# Nanobody variants against a Lactobacillales dithiol-disulfide isomerase

The target was a dithiol-disulfide isomerase from Lactobacillales: MLETHYYFTPILDHLEPFDHNDWHLYPIVTLPAAKQLRDAEDLPKNIVSLNACYDRLRKVSLDYLTVNLYGRKQGRAFLLLLQDVLEETTILDYTVQVRQQILKEIGVSTLNFMEYRSFAKRHLALMLKDFRKNDFQASPASLIMTNEECLKIEDCPHALLQQYLEQIEKTA

The starting nanobody, numbered sequentially and not by an antibody scheme, was: QLQLVESGGGLVQAGGSMRLSCAASGSISNYAMGWHRQAPGKQRELVAAIRYGIAVYDDSVKGRFTISRDNTKNTVYLQMNSLKVEDTAVYYCARSPGLRSEPDYWGQGTQVTVSS

Co-folded model of the target and the binder:
Amino acid sequence: MLETHYYFTPILDHLEPFDHNDWHLYPIVTLPAAKQLRDAEDLPKNIVSLNACYDRLRKVSLDYLTVNLYGRKQGRAFLLLLQDVLEETTILDYTVQVRQQILKEIGVSTLNFMEYRSFAKRHLALMLKDFRKNDFQASPASLIMTNEECLKIEDCPHALLQQYLEQIEKTA
Amino acid sequence: QLQLVESGGGLVQAGGSMRLSCAASGSISNYAMGWHRQAPGKQRELVAAIRYGIAVYDDSVKGRFTISRDNTKNTVYLQMNSLKVEDTAVYYCARSPGLRSEPDYWGQGTQVTVSS
């Protein structure tokens, strides 16, 4: 039996659709990821731009974790749909209006959303703590748990990892 | 391997209505699903696509066609109203990783013929 723990930076680390619930997804926000976003967007290499990128990654990550409190299926739908919405733009264009549109389409009520978001802060902090406890340096990173071993994989995109795990499970 | 099977096609007079169905052999809930059509001598083109609550349509069918899905039945539908002769084509169901991604699975197609 395989249990997969995937640490990723939302939107920057692209997710393919998946139907199985044996994936444990951990959004993380790090300074390297914020620098990656700043560089990809050709923004000035200064602290103001870096902090803006960090804040946007944090906002997306907290919103995703908040949707997860409504259900893991809703959280998955949030990320996948957000990737579609932002495909022709950038994560920097993630706004309250974009969030509200996606929440409407996936059937998540906005009435108590900001209240639930306060719980997401604790979850985000714990996920970063776990990421560092495993001595990971950058997303994406994975722990694959078997009956016998815990395998650490770094820098393997979700699509490739999913293909590899499907092969292992279907070699009967 | 995911299988997509279209049904509901046939002959219909212009101005009429028809509903196509696409049954999937596995879950489609987290994928974009679409209907494409290929008229005689033409390239296959996107007609409509849906992902979660978002549907998109080709301009030529907007207002006349409605795409929908039932994830509990792994089925996608295309309701076609006010049919025109130019809607005549083989209609294919397809699954894609995202709304703008190339399909990774195709059905075998169902013929829709609109007569004047």

All structures and binding outcomes described here were computed, and none was measured.

## CDR1 and CDR3 near target P17 and D84

In the first step, N30->K, predicted binding went down. Binder N30 had only grazed target P17 and L80, and the lysine variant could not be placed reliably on the target. Such light contacts did not explain the loss, and the starting design remained the running best.

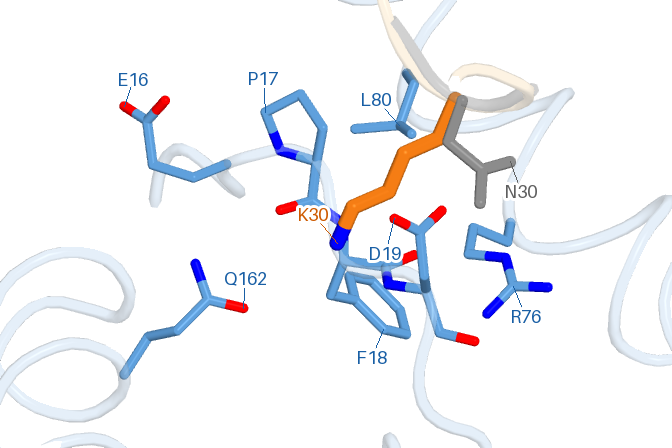
N30->K is laid onto the earlier pose near target P17, D19, R76 and L80, with the old side chain gray, the new one orange and target residues blue. Each close-up shows one of several predicted models, with close polar atoms joined by dashes; a bond that most other predictions lack is treated as absent in the text.

With P97->R, the target was expected to be held more weakly. Binder P97 had brushed target E16 and P17, while the arginine variant had no dependable binding geometry. Proline restricts the backbone, so its role may have been to shape CDR3.

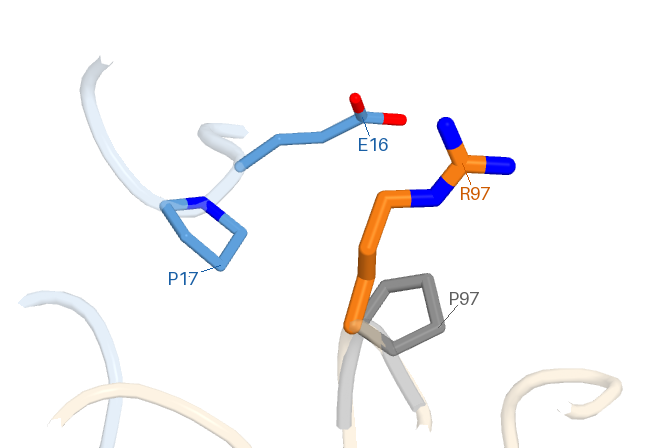
P97->R is shown beside target E16 and P17.

The pair G98->K/L99->N made the nanobody a worse predicted binder. Binder G98 had lightly touched target D84, and L99 had rested against that aspartate and hydrogen-bonded to it through the backbone. The variant's placement was uncertain, and the two effects could not be separated.

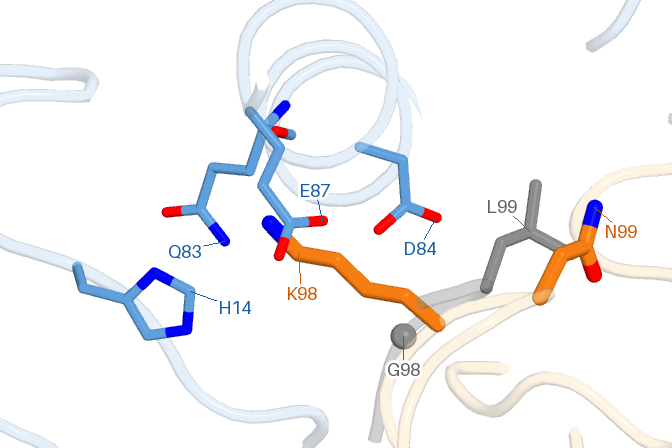
G98->K/L99->N is laid onto the earlier pose near target H14, Q83, D84 and E87.

Following S29->E/P97->E, the modelled complex was less stable. Binder S29 had made no lasting contact, and P97 had lain at the edge of target E16 and P17. No reliable pose emerged. Losing the proline or placing an acid near target E16 may have hurt, though neither mutation was tested alone.

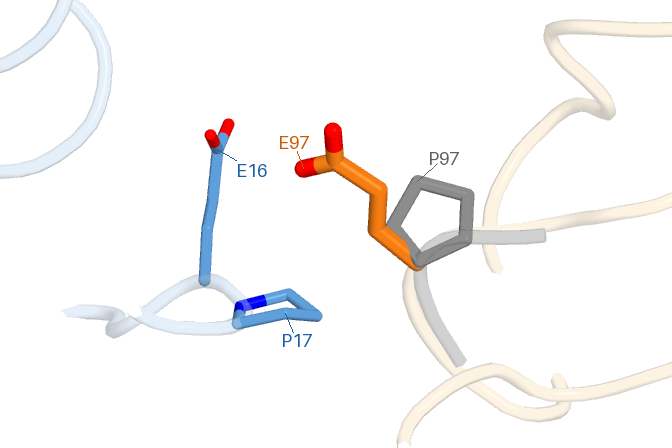
P97->E is shown beside target E16 and P17.

## The helical face and neighbouring target P17

The effect of I54->Y, again made on the starting design, was to strengthen predicted binding greatly. In CDR2, I54 had packed against target L81 and E105. Tyrosine kept both and also reached target V85 and Q101, while binder G53 gained a backbone-to-backbone hydrogen bond with target E105. The larger ring probably covered more of the helical surface and helped seat the loop. This variant became the running best.

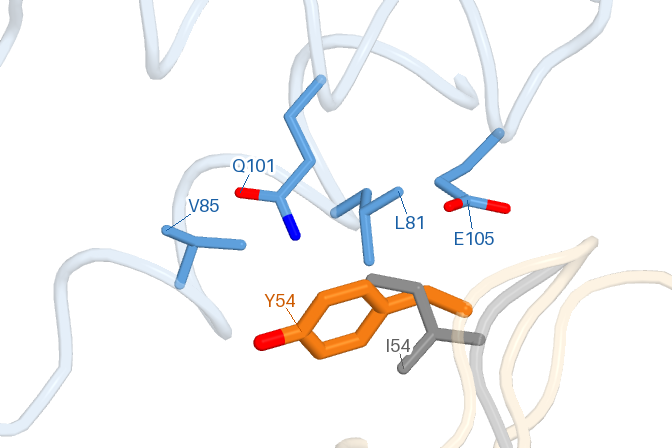
I54->Y is shown among target L81, V85, Q101 and E105.

With Y31->D, computed binding fell. In CDR1, Y31 had lain against target P17, which aspartate scarcely reached. Binder S101 gained a hydrogen bond to target E87, but binder R51 and G53 lost theirs to the backbones of target L80 and E105, and binder Y52 left target I106. Aromatic rings pack well against proline, and removing this one seemed to unsettle CDR2 as well.

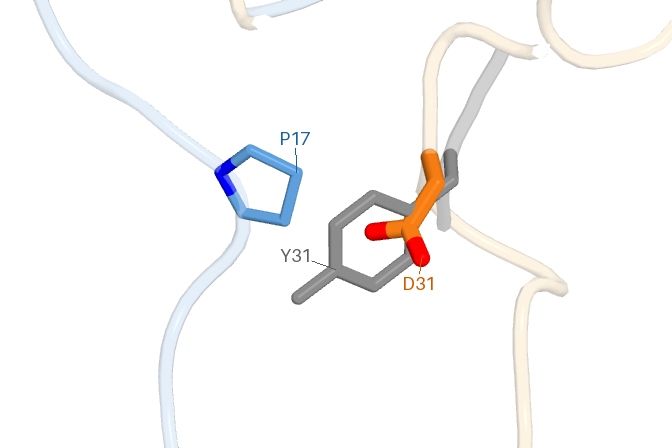
Y31->D is shown beside target P17.

Had R51->N/Y54->V been adopted, the predicted hold on the target would have been far weaker. Binder R51 had formed a salt bridge with target D84, packed against target L80 and hydrogen-bonded to its backbone. Binder Y54 had spanned target L81, V85, Q101 and E105. The variant had no trustworthy pose, plausibly because both side chains were shortened and a charge was removed.

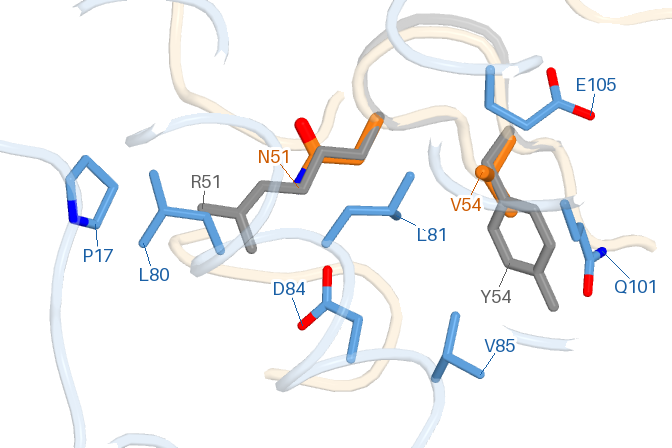
R51->N/Y54->V is laid onto the earlier pose near target L80, L81, D84, V85, Q101 and E105.

The single mutation R51->E also made predicted binding far worse, and the variant could not be positioned with confidence. An acid now replaced the arginine that had paired with target D84 and bonded to the backbone of target L80, probably turning attraction into repulsion.

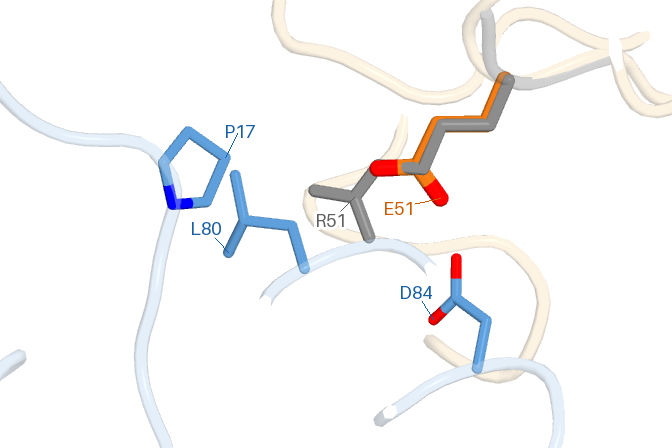
R51->E is laid onto the earlier pose near target P17, L80 and D84.

After G53->S, the computed complex was less stable. Serine hydrogen-bonded to both the backbone and side chain of target E105, in place of glycine's backbone-to-backbone bond, and binder Y54 lost contact with target Q101. Accommodating a side chain may have shifted the loop at a cost the new bonds did not repay.

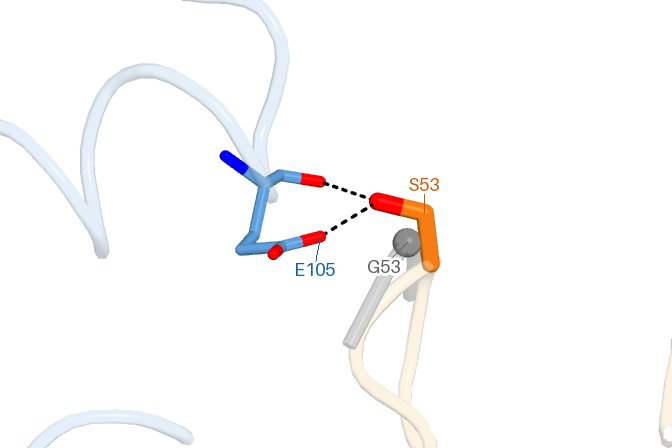
G53->S is shown beside target E105.

## CDR2 and CDR3 across the helices and acidic loops

What Y52->F/R100->F did to predicted binding was weaken it. Binder F52 kept the tyrosine's contacts with target A77, L81 and I106 and added L80. Binder F100 still lay against target E87 and E88 but lacked arginine's salt bridge to E88, and binder Y54 lost target Q101. The missing charge pair was a plausible cause, although the missing hydroxyl could also have mattered.

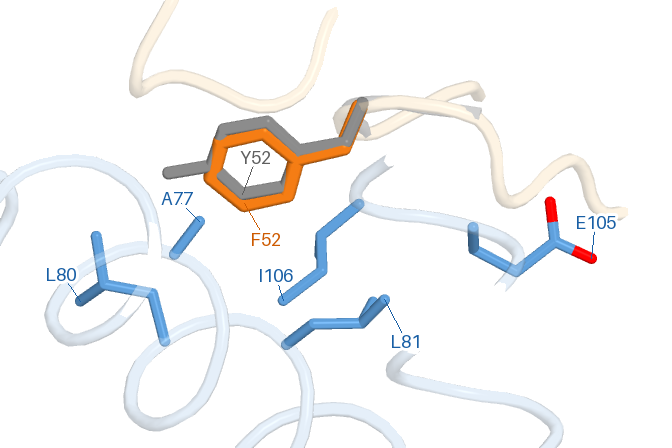
Y52->F is shown among target A77, L80, L81 and I106.

With P97->Q, modelled binding went down. Glutamine packed against target P17 as proline had, and binder R100 gained a hydrogen bond to the backbone of target D84. The contacts did not explain the decline, which was consistent with proline shaping the loop.

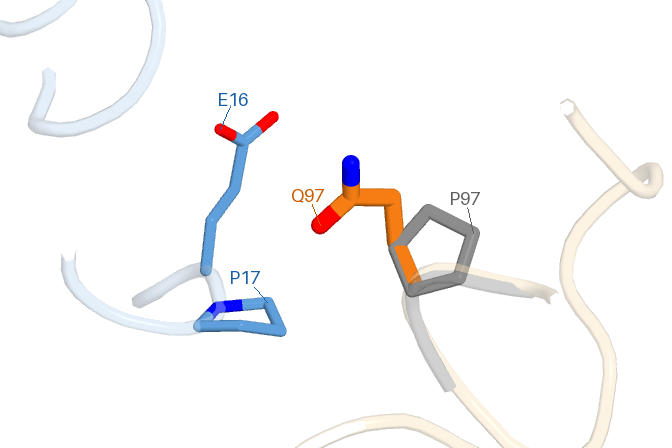
P97->Q is shown beside target E16 and P17.

With Y52->V, the target was predicted to be held far more weakly. Valine gave up target A77, L81 and I106 and touched E105 instead. Binder R51 gained contact with target L81 but lost its hydrogen bond to target L80, and the bond between binder G53 and target E105 also disappeared. A short, branched side chain apparently could not fill this hydrophobic patch and keep its neighbours aligned.

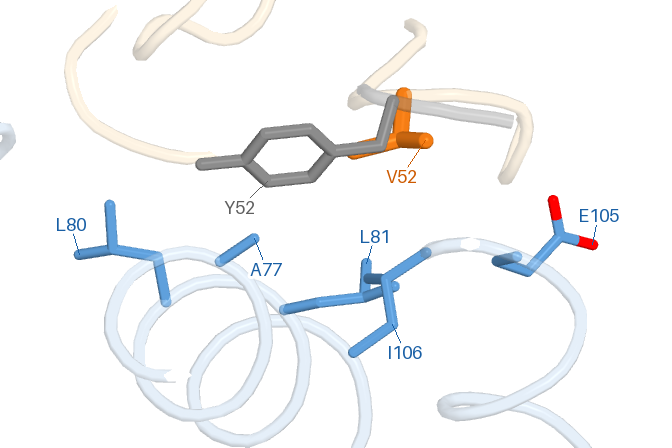
Y52->V is shown among target A77, L81, E105 and I106.

The mutation P97->Y made the nanobody a far worse predicted binder. Tyrosine retained the contact with target P17 and added E16, so lost packing was not the explanation. Basic, neutral polar and aromatic replacements had each fared poorly alone, suggesting a need for proline's compact, constrained ring.

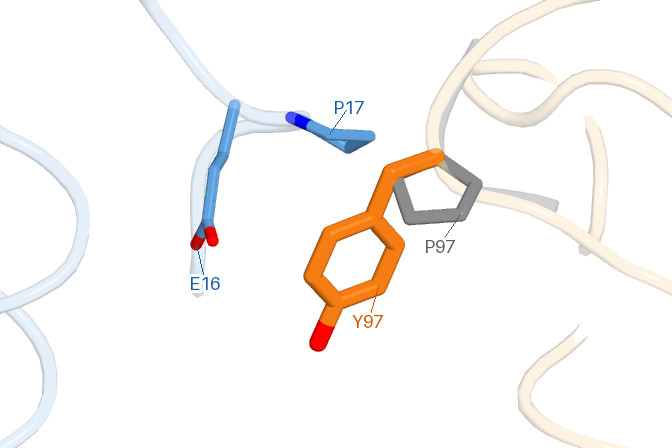
P97->Y is shown beside target E16 and P17.

Following R51->K/L99->Q, the modelled complex was far less stable. Lysine preserved the salt bridge to target D84 and the hydrogen bond to target L80, and extended its packing to L81 and D84. Glutamine kept leucine's contacts with target D84. These contacts left the large loss unexplained, and it could not be assigned to either mutation.

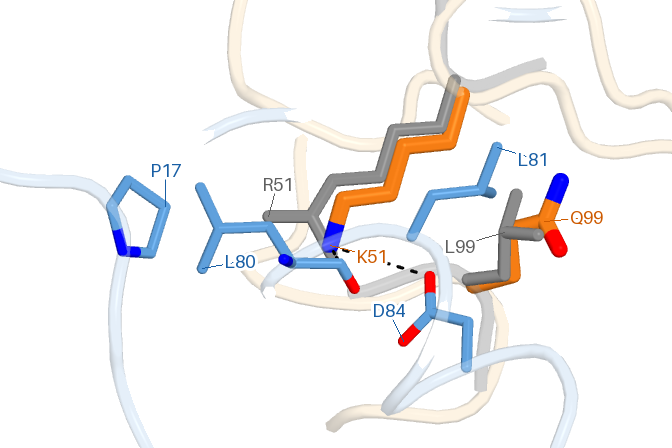
R51->K/L99->Q is shown near target P17, L80, L81 and D84.

The effect of S29->D/S101->R was to strengthen predicted binding. Neither serine had made a steady contact, nor did the new D29. Binder R101, however, hydrogen-bonded to target H14 and formed a salt bridge with target E16, while binder Y54 lost target Q101. Arginine's reach and charge offered the likelier explanation, though no step isolated it. Both mutations joined I54->Y in the running best.

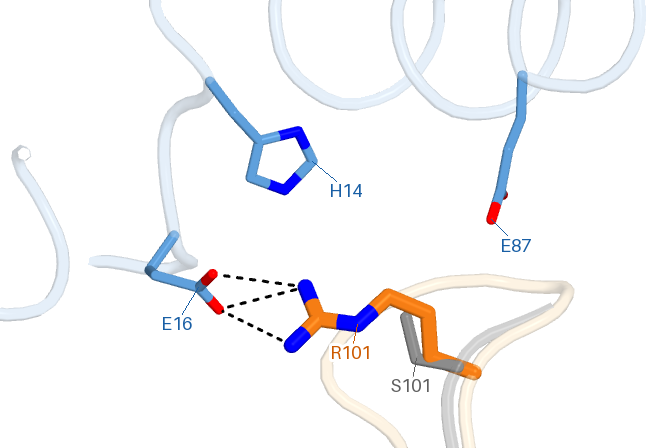
S101->R is shown near target H14, E16 and E87.

## The aromatic contacts of CDR2 and CDR1

With Y52->F/Y54->F, predicted binding dropped. Binder residue 52 kept target A77 but exchanged I106 for L80 and L81. Binder residue 54 kept target L81 and E105 but lost V85. One or both hydroxyl groups may have helped position the rings, although neither had shown a hydrogen bond to the target.

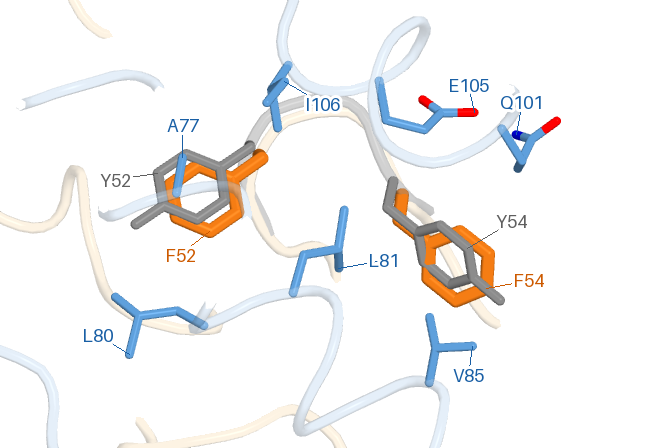
Y52->F/Y54->F is shown among target A77, L80, L81, V85, E105 and I106.

With Y31->F, the target was expected to be held about as tightly as before. Phenylalanine lay against target P17 just as tyrosine had. Together with the aspartate result, this suggested that the ring mattered and its hydroxyl was dispensable. The running best kept Y31.

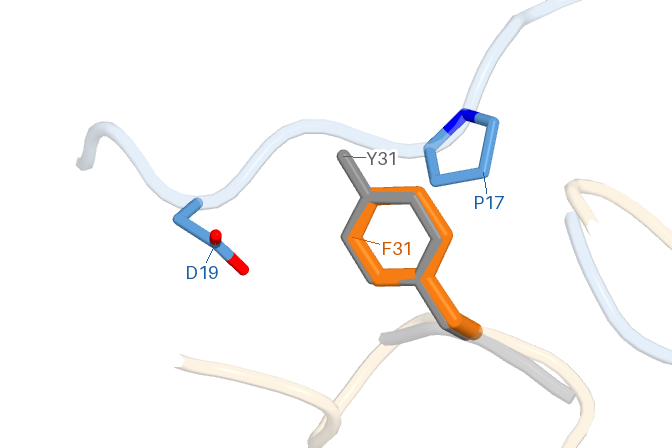
Y31->F is shown beside target P17 and D19.

## The whole interface

The best design overall carried S29->D/I54->Y/S101->R. Its interface was modelled with confidence, and it was predicted to bind far better than the starting nanobody.

Its sequence was: QLQLVESGGGLVQAGGSMRLSCAASGSIDNYAMGWHRQAPGKQRELVAAIRYGYAVYDDSVKGRFTISRDNTKNTVYLQMNSLKVEDTAVYYCARSPGLRREPDYWGQGTQVTVSS

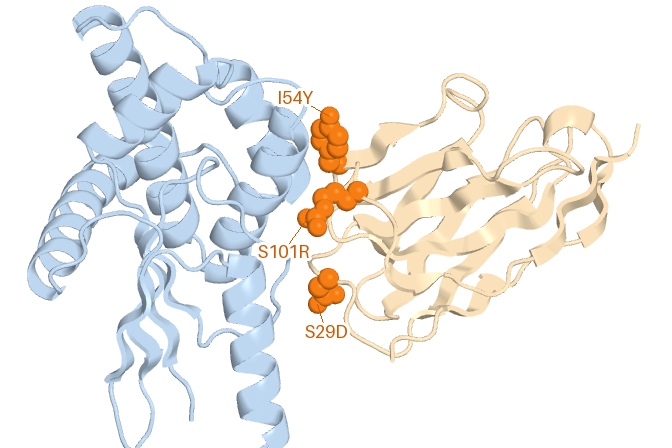
The whole complex is shown with the target pale blue, the binder pale orange and the side chains from S29->D/I54->Y/S101->R as orange spheres.

Against the target's helices, the predictions favored a CDR2 with arginine at 51 for target D84 and L80, tyrosine at 52 for target A77 and I106, glycine at 53 for the backbone of target E105, and tyrosine at 54 for target L81, V85 and E105.

In CDR3, they favored proline at 97 against target P17, retention of binder G98 and L99 near target D84, and arginines at 100 and 101 to pair with target E88 and E16. The evidence for positions 98 to 101 came only from paired mutations. In CDR1, they favored an aromatic ring at 31 and asparagine at 30, which in the final model hydrogen-bonded to target D19, R76 and the backbone of F18.

The binder changes to avoid, on these predictions, were an acid at 51 or 31, lysine at 30, smaller aliphatic residues at 52 or 54, phenylalanine at both together, serine at 53, and replacement of P97, even where the replacement appeared to add contacts.